Interviewer: Our starting nanobody is: QVQLVESGGGLVQPGRSLRLSCAASGYDFSYLPMAWYRQAPGKQRELVASIGYAGLTDYADSVKGRFTISRDNGKNTVYLQMNSLKPEDTAVYYCNVKFTDYWGQGTQVTVSS

Its target is the ribonuclease P protein component from Buchnera aphidicola: MIFENSNSLVKNTFSLQKKKKIINLVEFDYVFQQPKIVKNLYFTLFSRKNFLNYSRLGILVNKKNIKYAYCRNYIKRIIKEKFRIYQHQLLFLDFIIVVKKIIVFKKKKFIKNLEELWFFSYNFLLD

Predicted starting complex, target first:
């Protein structure tokens, strides 16, 4: 099956490169020190300008909020995929996405709320 | 169920030291910053110190050089070493996981002659 859209098939930019992940806890500390914060139904998005020529993504899915590991992994996969698709439009920001407790999971609504976060991030850059 | 339990408060003379502890249970806080707040009678709760998972600290100006925040990620515990205590430090001290509604019940610190 072909990936979700044609942009995800263009060369090797589809994969989320290791350097674009916030995997170092010092990097988490940096964002949490002075974040811009946006919330919606499913997410709290923390963002902070970085001094790189690319954006980085950290994903926090707490067991208290999402009980089952297979659900947490599925949710992380969706978030990473959407970040990969939009990563070239998200310049010079480090993002931490915290997933809130989800009582009833509806994939379309989840994705809409996630895409709403990118819209807010885009407007932040236009300032 | 999430619990934050503060300990180490008490009555001390000016110039003395106390060490506060906050033990967290029922929730893994290893990725979020933890903080100490204080509230004196009739005043707003104020941030005293915060510490990120990797150790990045921040302090209120009124306590810089006197207070030291630290954390033990293996024990889910945060500490506040309070040196050179002043009467102005008298307050109830609260532990908080930053960016959450998780608060401890508080521990009283009283600095008086």
């Amino acid at each position: 099956m072909i990936f979700e859209n044609s942009n995800s098939l263009v060369k090797n930019t589809f994969s989320l490169q290791k350097k674009k992940k916030i995997i170092n806890l010092v990097e988490f500390d940096y964002v949490f020190q002075q974040p811009k914060i946006v919330k919606n139904l499913y997410f709290t998005l923390f963002s902070r300008k970085n001094f790189l020529n690319y954006s980085r993504l950290g994903i926090l899915v707490n067991k208290k909020n999402i009980k089952y590991a297979y659900c947490r992994n599925y949710i992380k996969r969706i978030i990473k995929e959407k970040f990969r698709i939009y990563q070239h439009q998200l310049l010079f920001l480090d993002f931490i996405i915290v997933v809130k407790k989800i009582i009833v999971f509806k994939k379309k609504k989840f994705i809409k709320n996630l895409e709403e976060l990118w819209f807010f991030s885009y407007n932040f850059l236009l300032d | 169920q999430v619990q934050l339990v503060e300990s180490g408060g008490g009555l001390v003379q000016p110039g003395r030291s106390l060490r506060l502890s906050c033990a967290a249970s029922g929730y893994d806080f290893s990725y979020l910053p933890m903080a100490w707040y204080r509230q004196a009678p009739g005043k707003q709760r104020e941030l005293v110190a915060s510490i990120g998972y990797a150790g990045l600290t921040d302090y209120a100006d009124s306590v810089k050089g006197r207070f030291t925040i630290s954390r033990d990620n293996g024990k889910n515990t945060v500490y506040l070493q309070m040196n050179s205590l002043k009467p102005e430090d008298t307050a109830v001290y609260y532990c908080n996981v930053k960016f959450t509604d998780y608060w401890g019940q508080g521990t009283q610190v009283t600095v008086s002659s």

How does it sit?

Designer: All structures and outcomes here are computed estimates, not measurements. Numbering is sequential along each chain. In the binder's CDR1 loop, Tyr27 touches target Asn62 and Lys64, Tyr31 meets target Leu60, and Leu32 and Pro33 rest on target Phe32. In CDR2, the backbone from Tyr53 to Leu56 hydrogen-bonds to target Asp29. In CDR3, Phe99 lies against target Phe32, Pro35, Ile37 and Phe46.

Interviewer: Is binding gained or reduced by changing binder Ala54 to Leu?

Designer: Greatly reduced, in the prediction. Alanine fits against target Leu25 and Val26, beside Asp29. Leucine yields no reliable pose, suggesting crowding.

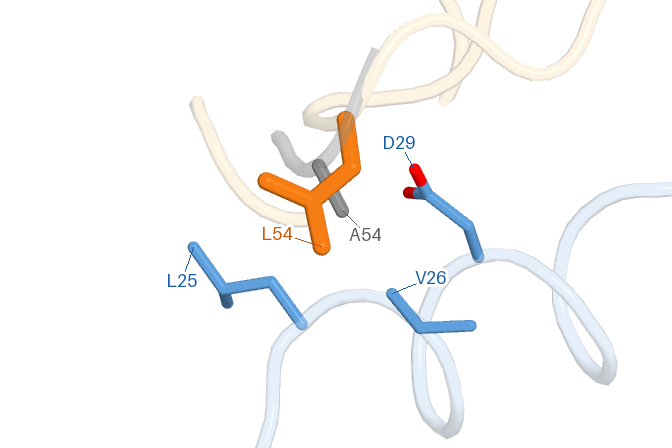
Ala54 to Leu, with the old side chain gray, the new orange, and target Leu25, Val26 and Asp29 blue. The close-ups each come from a single predicted structure, whose polar contacts are dashed; the discussion ignores those that don't recur across predictions.

Interviewer: True or false: Phe99 to Tyr strengthens binding.

Designer: True, predicted binding improves. The ring keeps its contacts, and a hydrogen bond to target Phe32's backbone appears, presumably through the added hydroxyl. This candidate becomes the incumbent, the base for further changes.

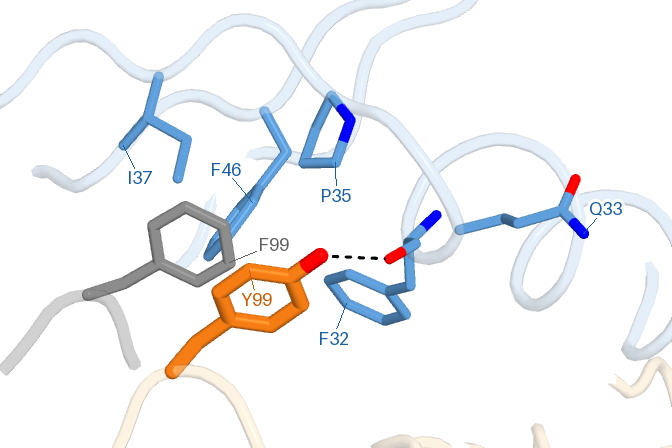
Phe99 to Tyr, with target Phe32, Pro35, Ile37 and Phe46.

Interviewer: Does Gly52 to Ser give stronger binding than the incumbent's?

Designer: No, modelled binding weakens sharply. Glycine only grazes target Asp29, yet serine leaves no dependable complex. The loop may need glycine's small size or backbone freedom.

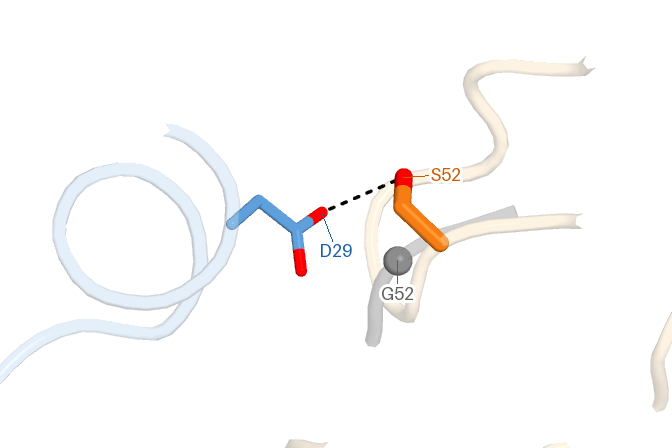
Gly52 to Ser, with target Asp29.

Interviewer: Is binding gained or reduced with Gly26 to Ser?

Designer: Gained, as computed, making this the incumbent. Neither residue steadily touches the target, so the effect looks indirect. Binder Asp28 gains a salt bridge with target Lys64, and binder Tyr31 trades a contact with target Leu25 for Phe32.

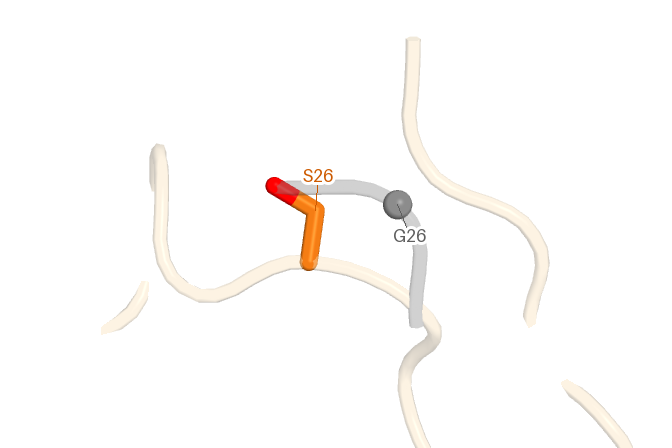
Gly26 to Ser, with the old binder overlaid on the new pose and no target residue nearby.

Interviewer: True or false: Leu32 to Lys strengthens binding.

Designer: False; predicted binding gets much weaker. Leucine nestles against target Phe32 and Phe46, while lysine gives no credible pose. Burying a charge against those rings is probably costly.

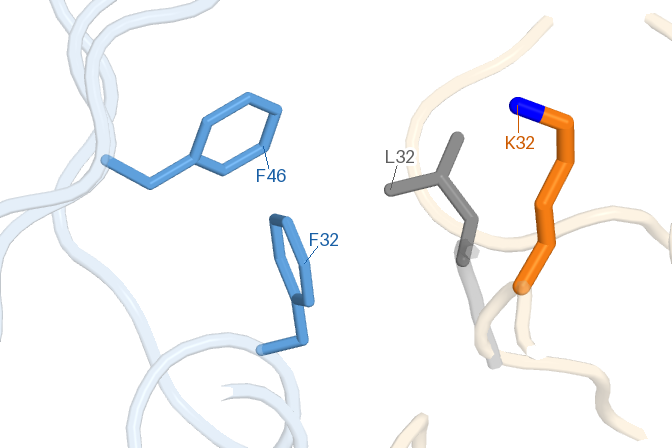
Leu32 to Lys, overlaid on the earlier pose, with target Phe32 and Phe46.

Interviewer: Does Tyr31 to Asp improve on the incumbent?

Designer: No, computed binding falls steeply. Tyrosine covers target Phe32 and Leu60. Short, charged aspartate seems ill suited to that hydrophobic patch, and the binder's placement becomes uncertain.

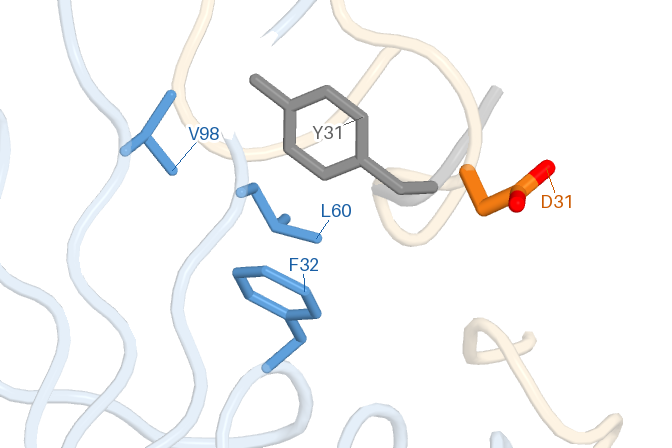
Tyr31 to Asp, overlaid on the earlier pose, with target Phe32, Leu60 and Val98.

Interviewer: Is binding gained or reduced with Asp28 to Trp?

Designer: Reduced, by prediction. Tryptophan still touches target Lys64 but cannot form the salt bridge, so charge pairing probably matters. Elsewhere, binder Tyr31 slips from target Phe32 to Leu25, and binder Leu32 loses target Phe46.

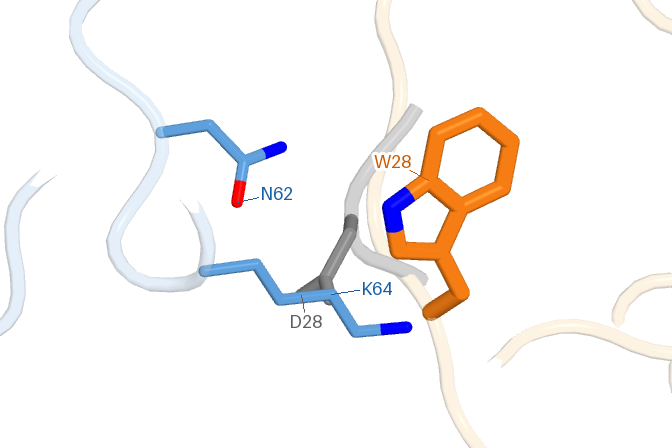
Asp28 to Trp, with the old binder overlaid on the new pose beside target Asn62 and Lys64.

Interviewer: True or false: Ala54 to Asn with Thr57 to Tyr strengthens binding.

Designer: False; expected binding is far weaker. Alanine tucks against target Leu25, Val26 and Asp29, and threonine's backbone bonds to target Gln33. The bulkier pair has no convincing pose, and either change could be responsible.

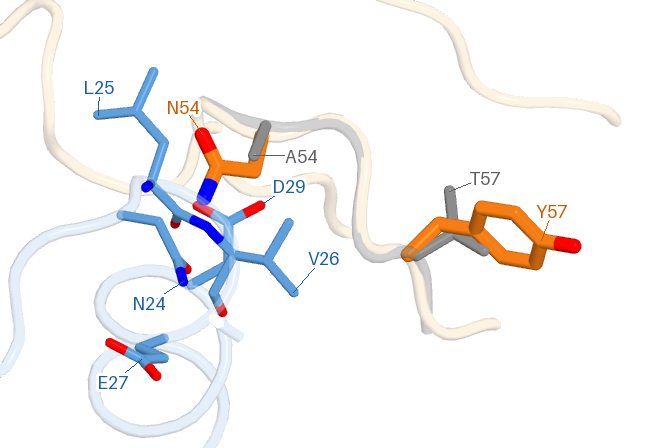
Ala54 to Asn and Thr57 to Tyr, overlaid on the earlier pose, with target Leu25, Val26 and Asp29.

Interviewer: Does Gly55 to Ser with Tyr99 to Phe beat the incumbent?

Designer: No, predicted binding weakens. Serine keeps the backbone bond to target Asp29, but phenylalanine loses tyrosine's hydrogen bonds, which in the incumbent reach the backbones of target Phe32 and Gln33. That fits tyrosine's earlier advantage, though serine may contribute.

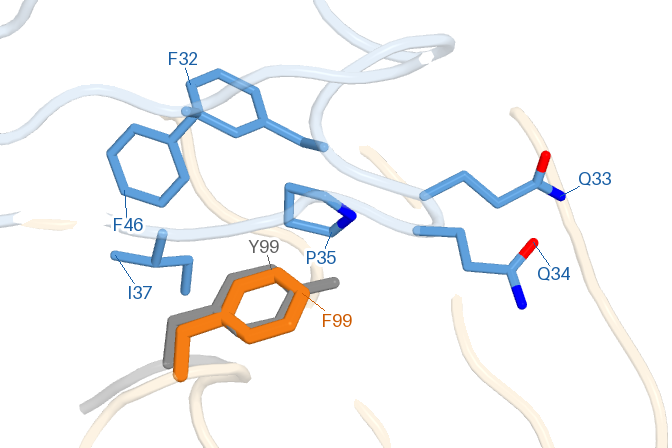
Tyr99 to Phe, with target Phe32, Gln33, Pro35, Ile37 and Phe46.

Interviewer: Is binding gained or reduced with Tyr31 to Leu?

Designer: Reduced, in the model. Leucine keeps target Leu60 and picks up Leu25 and Phe28, but leaves Phe32. Binder Leu32 loses target Phe46, and binder Tyr99 loses its bond to target Gln33. Hydrophobicity alone apparently cannot replace tyrosine.

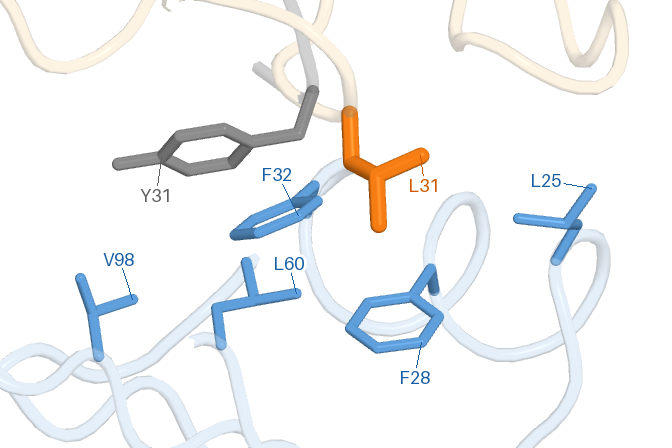
Tyr31 to Leu, with target Leu25, Phe28, Phe32 and Leu60.

Interviewer: True or false: Pro33 to Phe strengthens binding.

Designer: False; computed binding drops heavily. Proline sits against target Phe32, and phenylalanine produces no trustworthy arrangement. Extra bulk or lost backbone rigidity could explain it.

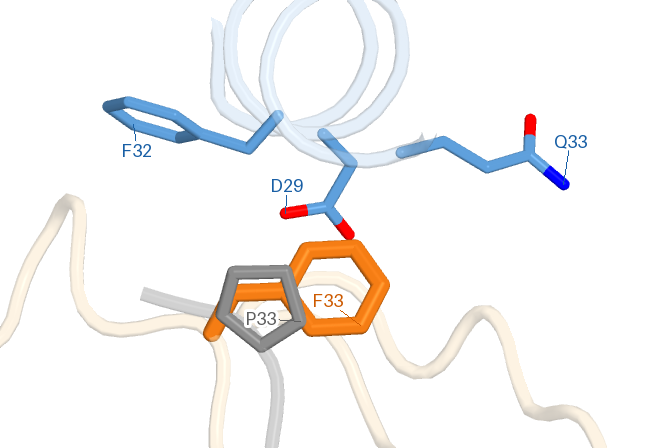
Pro33 to Phe, with target Asp29, Phe32 and Gln33.

Interviewer: Does Tyr31 to Ser bring stronger binding than the incumbent's?

Designer: No, modelled binding weakens. Where tyrosine lies against target Phe32 and Leu60, serine merely brushes Leu25 and Phe32, probably too small to fill the space. Binder Asp28's salt bridge also disappears.

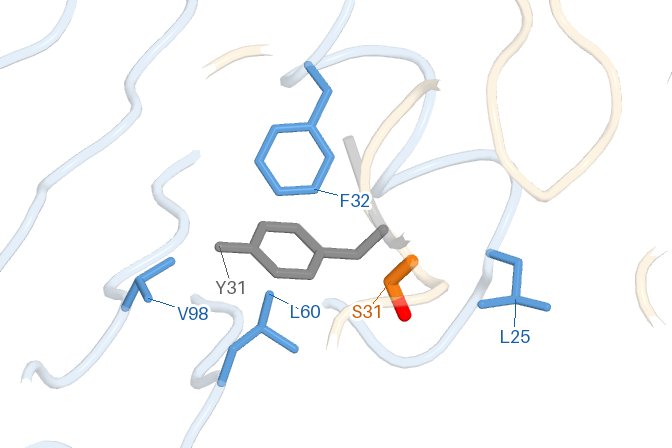
Tyr31 to Ser, with target Leu25, Phe32, Leu60 and Val98.

Interviewer: Is binding gained or reduced with Asp28 to Glu plus Gly52 to Lys?

Designer: Greatly reduced, as predicted, with no reliable pose. Glutamate retains the charge that pairs with target Lys64, whereas lysine adds bulk where glycine skims target Asp29. The earlier serine result makes position 52 suspect, but this candidate cannot separate the changes.

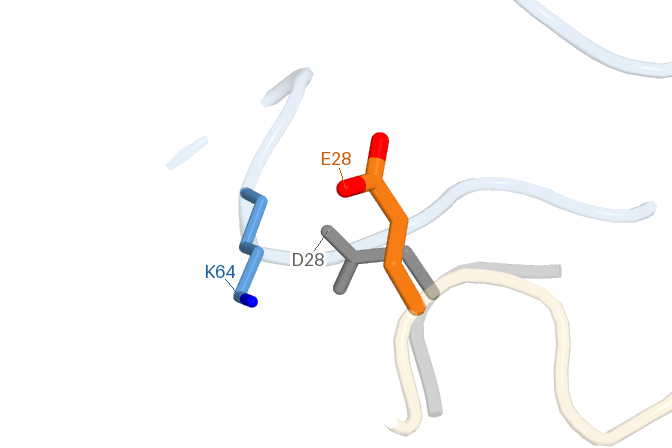
Asp28 to Glu, overlaid on the earlier pose, with target Lys64.

Interviewer: True or false: Pro33 to Leu with Tyr99 to Phe strengthens binding.

Designer: False; predicted binding is much weaker, and no clear complex emerges. The pair removes both the proline against target Phe32 and the hydroxyl near the target's backbone. Both losses may matter.

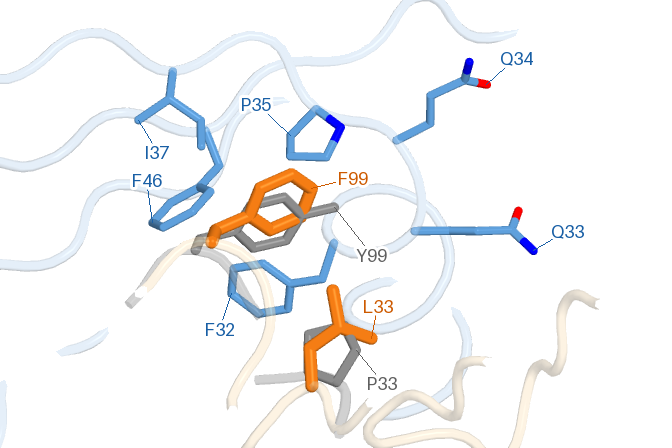
Pro33 to Leu and Tyr99 to Phe, overlaid on the earlier pose, with target Phe32, Gln33 and Phe46.

Interviewer: Does Tyr53 to Arg with Ala54 to Gly outdo the incumbent?

Designer: Yes, stronger binding is predicted, and both changes carry forward. Arginine, like tyrosine, leans on target Leu25. Glycine gives up alanine's packing, while both positions keep their backbone bonds to target Asp29. The contacts don't explain the gain, and neither change can be credited alone.

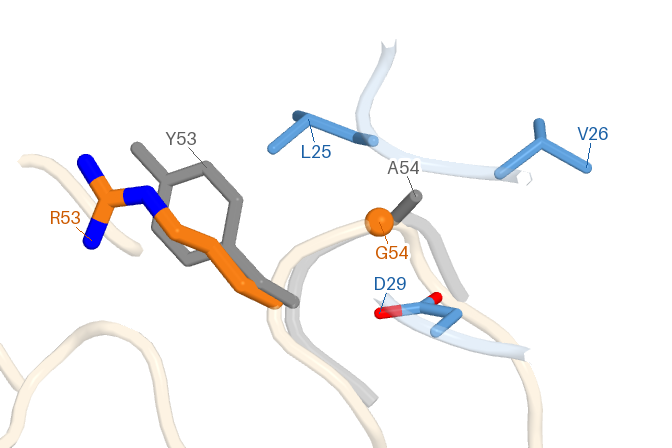
Tyr53 to Arg and Ala54 to Gly, with target Leu25, Val26 and Asp29.

Interviewer: Is binding gained or reduced with Leu56 to Gln?

Designer: Sharply reduced, as modelled. Leucine rests against target Asp29 and Gln33 while its backbone bonds to Asp29. Polar glutamine gives no dependable placement, perhaps because leucine's packing steadies the loop.

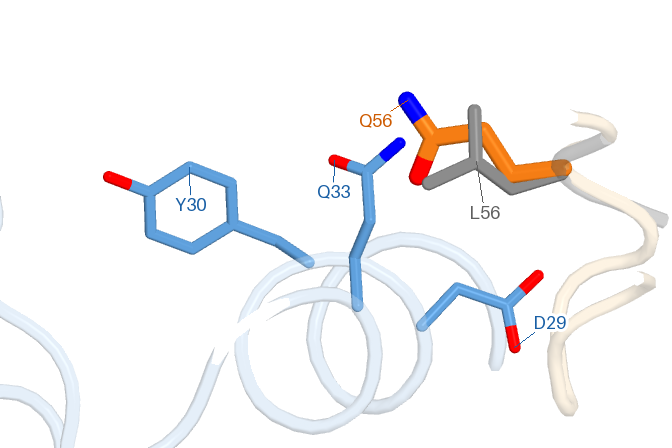
Leu56 to Gln, overlaid on the earlier pose, with target Asp29, Tyr30 and Gln33.

Interviewer: True or false: Arg53 to Leu strengthens binding.

Designer: False; expected binding is far weaker. Arginine contacts target Leu25 and Asp29, but leucine has no convincing pose. Since tyrosine also fits here, a longer side chain with a polar end may be preferred.

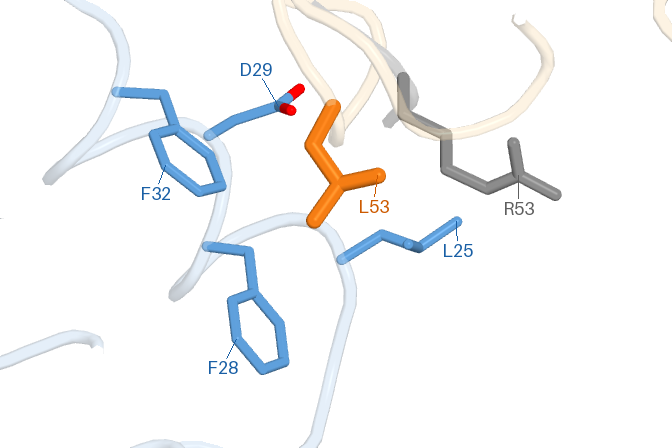
Arg53 to Leu, overlaid on the earlier pose, with target Leu25, Phe28, Asp29 and Phe32.

Interviewer: Does Gly54 to Ile give stronger binding than the incumbent's?

Designer: No, computed binding weakens. Isoleucine keeps the backbone bond and adds packing against target Leu25 and Asp29, but binder Arg53 loses its contact with Leu25. The neighbours may compete for space.

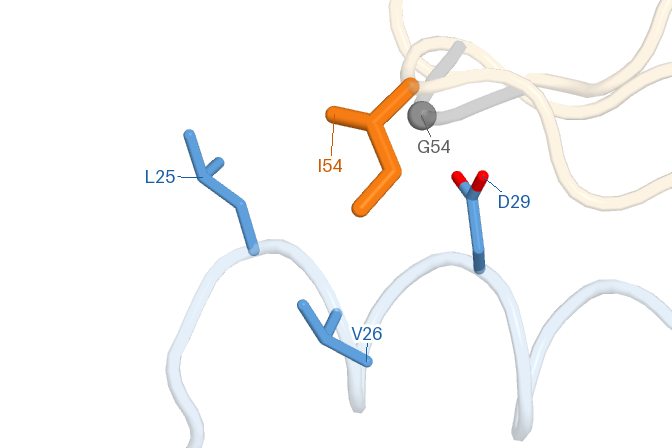
Gly54 to Ile, with target Leu25, Val26 and Asp29.

Interviewer: Is binding gained or reduced with Tyr99 to Val?

Designer: Greatly reduced, by prediction, with no credible pose. Valine lacks tyrosine's hydroxyl and is probably too short to span target Phe32, Pro35, Ile37 and Phe46.

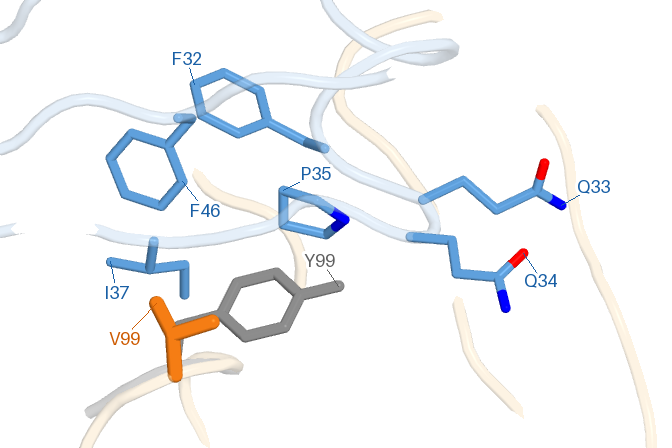
Tyr99 to Val, overlaid on the earlier pose, with target Phe32, Pro35, Ile37 and Phe46.

Interviewer: Which design comes out best?

Designer: The one carrying Gly26 to Ser, Tyr53 to Arg, Ala54 to Gly and Phe99 to Tyr. Its interface is confidently modelled, and its predicted binding is far better than the starting design's.

Its sequence is: QVQLVESGGGLVQPGRSLRLSCAASSYDFSYLPMAWYRQAPGKQRELVASIGRGGLTDYADSVKGRFTISRDNGKNTVYLQMNSLKPEDTAVYYCNVKYTDYWGQGTQVTVSS

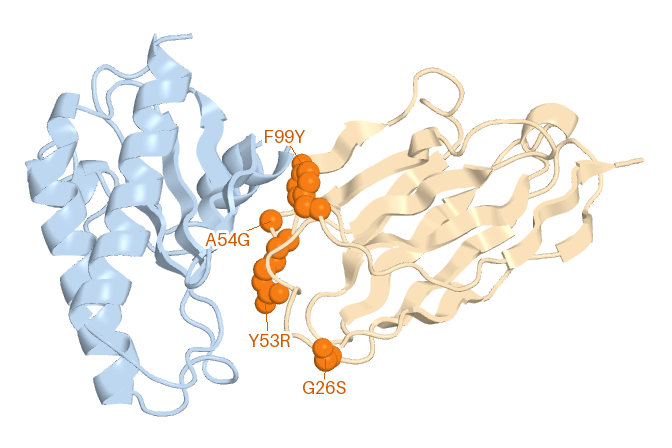
The final complex, with the target pale blue, the binder pale orange and changed side chains as orange spheres.

Interviewer: What does this target want from a binder?

Designer: The predictions favor covering the hydrophobic patch around target Phe32 with binder Tyr31, Leu32, Pro33 and Tyr99, whose hydroxyl can also reach the target's backbone. At target Asp29, they favor backbone hydrogen bonds from binder positions 53 to 56, with glycine at 52, arginine at 53 paired with glycine at 54, and leucine at 56. They also favor binder Asp28 opposite target Lys64, perhaps helped indirectly by binder Ser26.

On the binder, they argue against charges facing the hydrophobic patch, smaller replacements for Tyr31 or Tyr99, leucine at 53, glutamine at 56, and added bulk at 33, 52 or 54.